Antibody replacements against the quinol monooxygenase YgiN

An arginine on a helix of YgiN, a quinol monooxygenase from Burkholderiaceae, sits between an acidic and a basic residue of the starting antibody Fv. Every structure here is computed, and every verdict on binding comes from a prediction rather than a measurement.

Target: MQAKIAVIGTLRISPQQVRKVIPHLRTLIEASRLHEGCIAYDVAEDCFEPGVIRVSEIWNDRECLESHISHPDVQPWHAALRSFDVLESRYVVLEVSGANVI

Starting Fv: VH: DVQLQESGPGLVKPSQSLSLTCTVTGYSITSDYHWNWIRQFPGNELEWMGYIDDDGGTDYNPSLKSRISITRDTSKNQFFLQLNPVTTEDTATYYCARRPRGGSLFDYWGQGTLVTVSA VL: DIKMTQSPSLMSASPGEKVTMTCSASSSVYFVYWYQQKPRSSPKPWIYLTDRLESGVPARFSGSGSGTSYSLTISSMEAEDAATYYCQQEFGGLFTFGAGTKLEIK

That arginine is R62, and the site continues along its helix through E66 and S70. Target residues have no prefix. Antibody residues carry H: or L: for the heavy or light chain, numbered sequentially along each.

1. Is S to I at position H:104 a neutral change for binding? No, it is predicted to be beneficial, and becomes the running best. In CDR-H3, the serine hydrogen-bonds to S70. Isoleucine gives that up but keeps the backbone bond to E66 and nestles against E66, I69 and S70, suggesting that nonpolar bulk suits this spot. H:G102 also gains a backbone bond to S70, while L:S28 and L:E90 loosen their contacts.

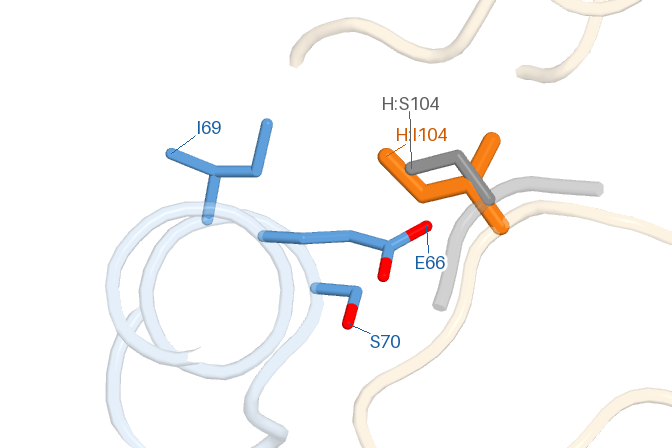
S to I at H:104 beside E66, I69 and S70, with the old side chain gray, the new one orange and target residues blue. Each close-up shows one of several predicted models, with close polar atoms joined by dashes; a bond that most other predictions lack is treated as absent in the text.

2. Suppose R to Y at position H:99 were introduced: what would happen to binding? It is predicted to weaken sharply. This CDR-H3 arginine only grazes S70, yet the tyrosine variant cannot be placed reliably on the target. So light a contact does not explain the loss.

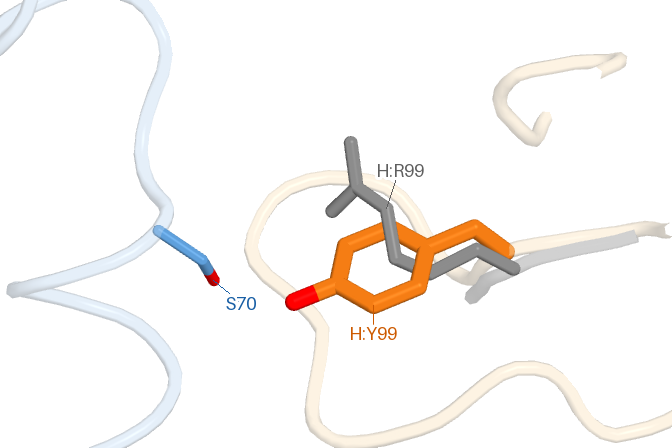
R to Y at H:99 near S70, overlaid on the earlier pose.

3. What is the expected affinity change for R to F at position L:52? A large decrease. Although close to the like charge of R62, this CDR-L2 arginine forms a salt bridge with E63. Phenylalanine cannot supply that pairing, which may be why no dependable pose emerges.

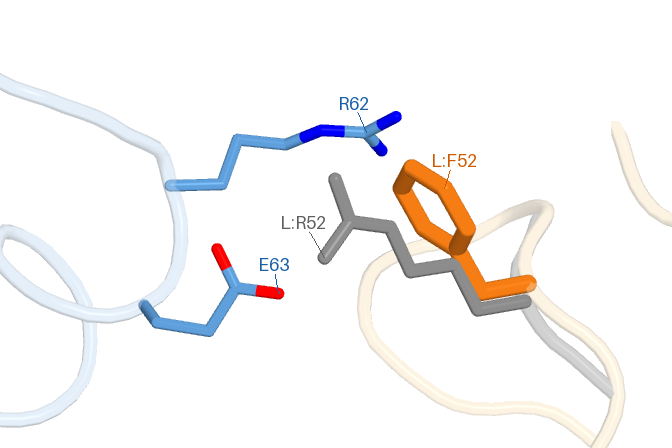
R to F at L:52 near R62 and E63, overlaid on the earlier pose.

4. Is binding impaired by I to G at position H:104? Yes, severely, in the prediction. Glycine removes the side chain lying against E66, I69 and S70, and the modelled complex becomes uncertain. Lost surface and a floppier loop are both plausible causes.

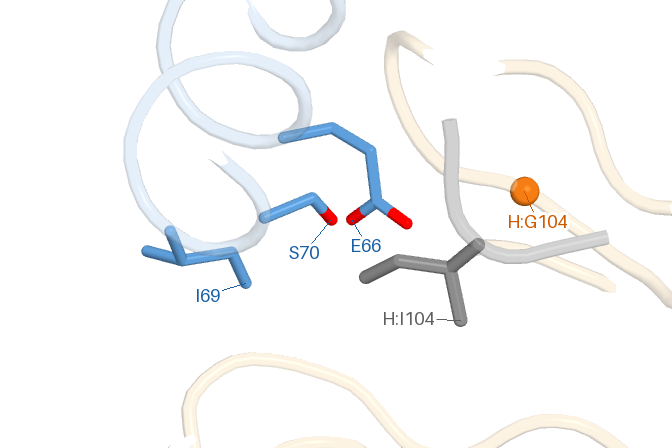
I to G at H:104 with E66, I69 and S70.

5. Are F to R at position L:31, Y to F at L:33 and E to T at L:90 together a gain or a loss? Seemingly a large loss of predicted binding. The edits put a positive charge where a ring covers R62, L65, E66 and I69, remove the hydroxyl that bonds to E66, and shorten a residue that skims S70. No clear pose results, and the blame cannot be divided.

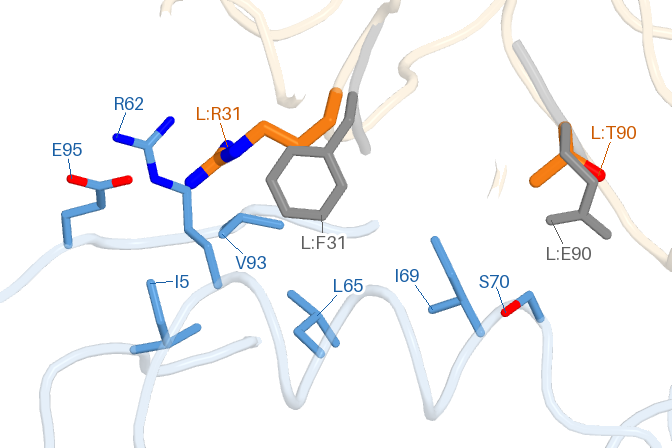
F to R at L:31 and E to T at L:90 with nearby residues including R62, L65, I69 and S70, overlaid on the earlier pose.

6. Would one anticipate a drop in predicted binding from Y to L at position L:33, E to N at L:90 and G to S at L:93? Yes, binding is predicted to be much weaker, with no settled pose. Leucine cannot make the tyrosine's hydrogen bond to E66, whereas the other two original residues merely brush the target. That makes L:33 a suspect, though it is not tested alone.

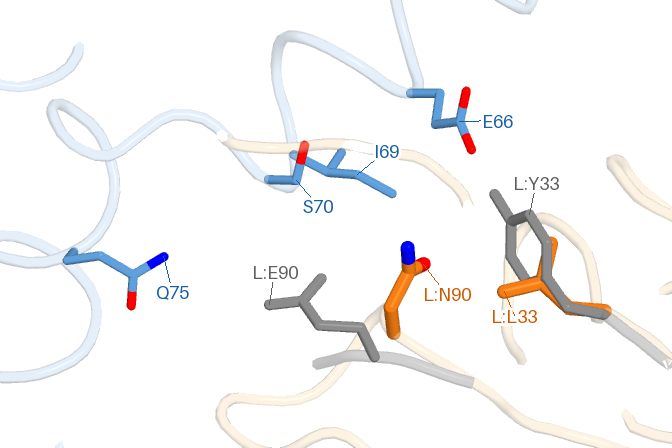
Y to L at L:33 and E to N at L:90 near E66, I69, S70 and Q75, overlaid on the earlier pose.

7. Is F to W at position L:31 neutral for binding? Yes, it is predicted to be about neutral, so phenylalanine stays. Tryptophan covers the same R62, L65, E66 and I69, while H:I104 loses its backbone bond to E66. This CDR-L1 position apparently accepts a larger ring without profiting from it.

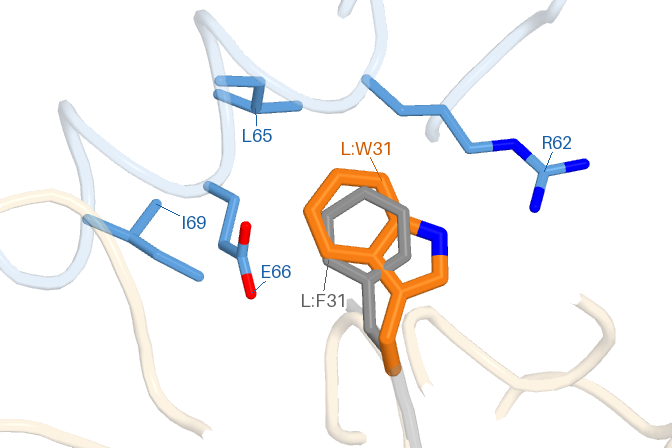
F to W at L:31 against R62, L65, E66 and I69.

8. Suppose D to S at position L:51 were introduced: how would binding respond? It would be expected to weaken. The CDR-L2 aspartate's salt bridge with R62 becomes a hydrogen bond from an uncharged serine, likely a poorer partner for arginine.

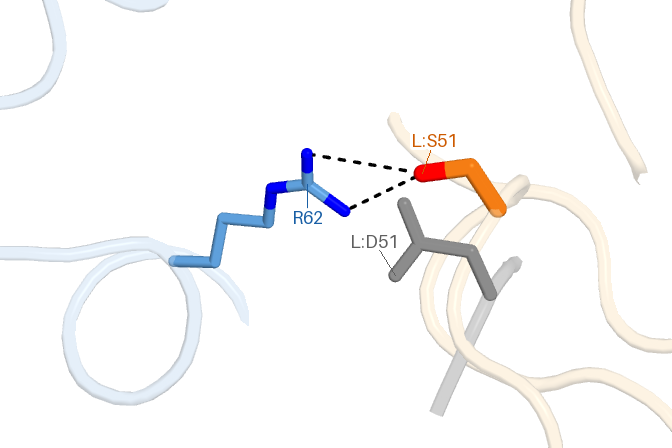
D to S at L:51 beside R62.

9. What affinity change is expected for F to P at position L:31? A steep decrease, with no convincing pose. Proline lacks the broad face that phenylalanine and tryptophan both lay across the helix, and it may also distort the loop.

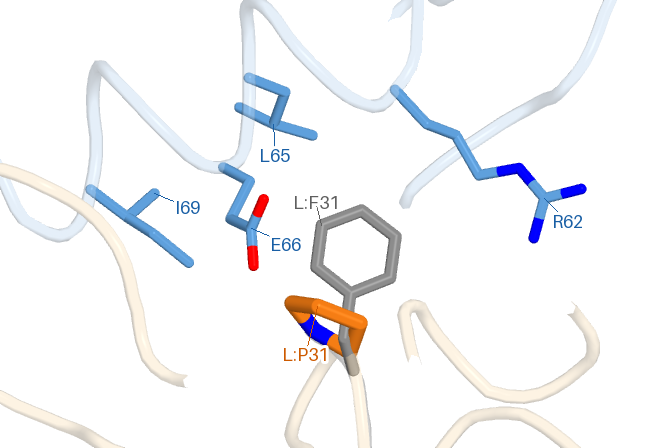
F to P at L:31 near R62, L65, E66 and I69, overlaid on the earlier pose.

10. Is binding impaired by D to E at position L:51? Yes, heavily, according to the model. Glutamate keeps the charge that pairs with R62, yet the variant finds no trustworthy pose. Its extra carbon may place that charge less well.

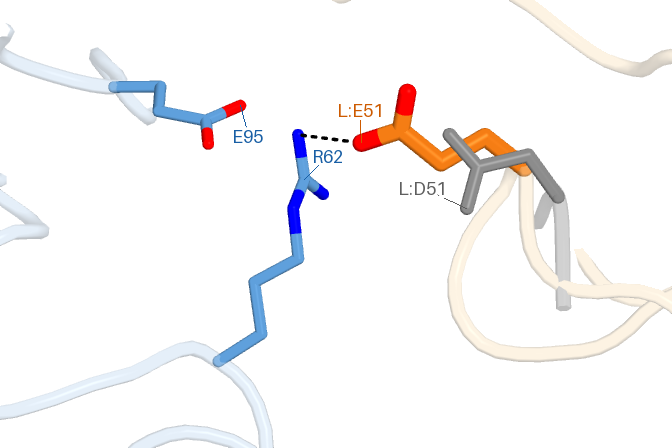
D to E at L:51 with R62 and E95.

11. Is E to L at position L:90 a gain or a loss? Seemingly a gain in predicted binding, and it becomes the running best. This CDR-L3 glutamate has only marginal contact with I69, S70 and Q75, whereas leucine rests against S70. Trading a poorly paired charge for a nonpolar contact may outweigh the accompanying loss of the backbone bond between H:I104 and E66.

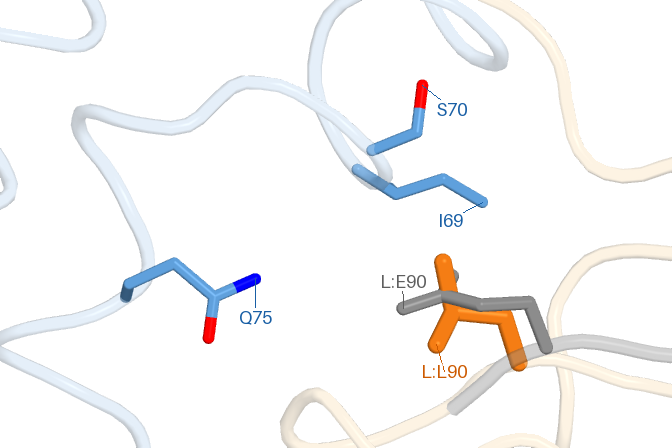
E to L at L:90 near I69, S70 and Q75.

12. Would one anticipate a drop in predicted binding from D to S at position H:53, G to Y at H:102 and L to I at L:94? No, binding is predicted to improve, and all three enter the running best. At H:102, tyrosine exchanges glycine's backbone bond to S70 for contact with S67, H71 and P72. Neither residue at H:53 steadily meets the target, and L:I94 just reaches R82. The ring's added surface is a plausible contributor, but its effect is not isolated.

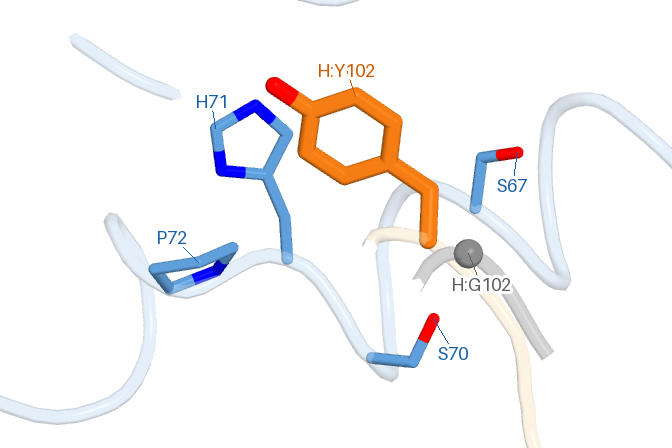
G to Y at H:102 with S67, S70, H71 and P72.

13. Are Y to F at position H:51, D to E at L:51 and F to Y at L:91 neutral together? No, they are predicted to be strongly detrimental. H:51 loses a faint contact with Q75, while L:Y91 gains a hydrogen bond to S89. L:E51 retains the R62 salt bridge but approaches the like charge of E95. That repulsion could also account for round 10, although here the other replacements may contribute.

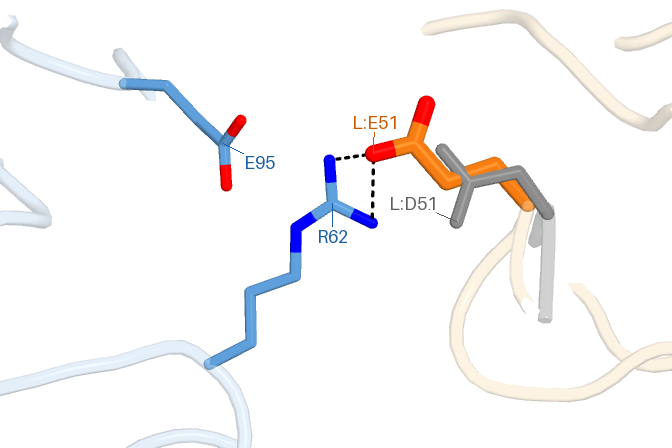
D to E at L:51 beside R62 and E95.

14. Suppose S to L at position L:28, Y to F at L:33 and L to I at L:49 were introduced: what then? Predicted binding falls steeply, and no firm pose is found. L:S28 hardly reaches Y91, but L:L49 leans on E63 and E66 and bonds to R62 through its backbone, an arrangement isoleucine might disturb. The L:33 hydroxyl is lost again too, so the cause remains open.

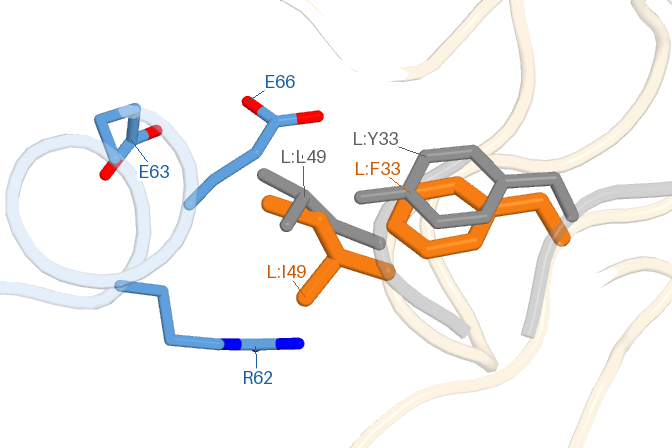
L to I at L:49 and Y to F at L:33 near R62, E63 and E66, overlaid on the earlier pose.

15. What affinity change is expected for Y to N at position H:102, Y to N at L:30 and Y to L at L:33? A large decrease, with an unresolved pose. The departing rings cover S67, H71 and P72 (H:102), the nonpolar L65, I69 and V93 (L:30), and E66 (L:33). Smaller side chains probably cannot replace that surface, though no single replacement can be blamed.

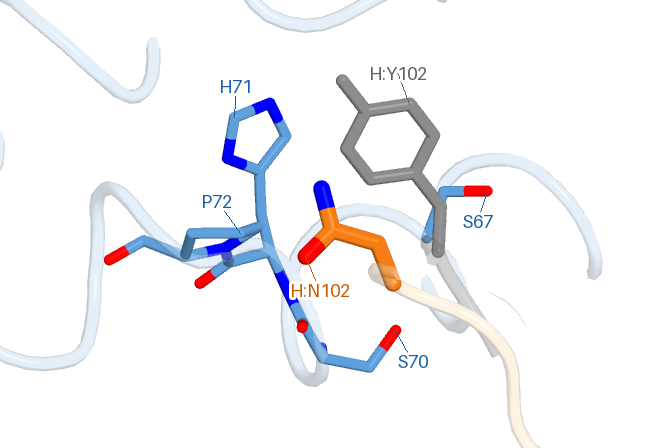
Y to N at H:102 near S67, S70, H71 and P72, overlaid on the earlier pose.

16. Is binding impaired by R to S at position H:99? Yes, it is predicted to weaken. The glancing contact with S70 disappears, and framework residue H:P62 leaves R82. With tyrosine also faring poorly, arginine may support the loop's shape, which the contacts alone cannot establish.

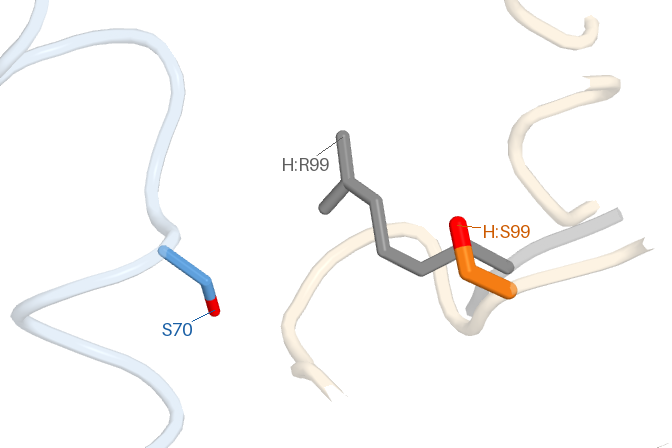
R to S at H:99 near S70.

The overall best is the round 12 design, carrying H:S53, H:Y102, H:I104, L:L90 and L:I94. It is predicted to bind far better than the start, with moderate confidence in the modelled interface.

Final Fv: VH: DVQLQESGPGLVKPSQSLSLTCTVTGYSITSDYHWNWIRQFPGNELEWMGYISDDGGTDYNPSLKSRISITRDTSKNQFFLQLNPVTTEDTATYYCARRPRYGILFDYWGQGTLVTVSA VL: DIKMTQSPSLMSASPGEKVTMTCSASSSVYFVYWYQQKPRSSPKPWIYLTDRLESGVPARFSGSGSGTSYSLTISSMEAEDAATYYCQQLFGGIFTFGAGTKLEIK

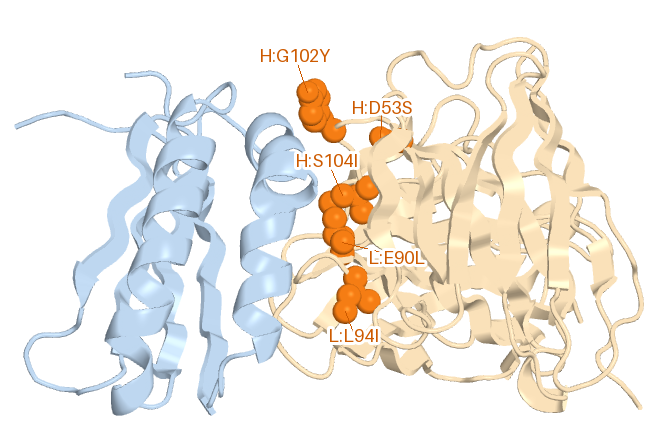
The final complex, with the target pale blue, the binder pale orange and side chains that differ from the start as orange spheres.

The predictions favor charge pairing at one end of the helix, with aspartate at L:51 for R62 and arginine at L:52 for E63. Along the helix they favor an aromatic ring at L:31 and nonpolar side chains at H:104 and L:90, around I69 and S70. They also favor keeping arginine at H:99, despite its slight contact. Tyrosines at L:30, L:33 and H:102 and leucine at L:49 carry much of the remaining modelled interface, though they change only alongside other positions. The predictions argue against lengthening or neutralizing L:51, glycine at H:104, proline at L:31, and combinations that remove the L:33 hydrogen bond to E66.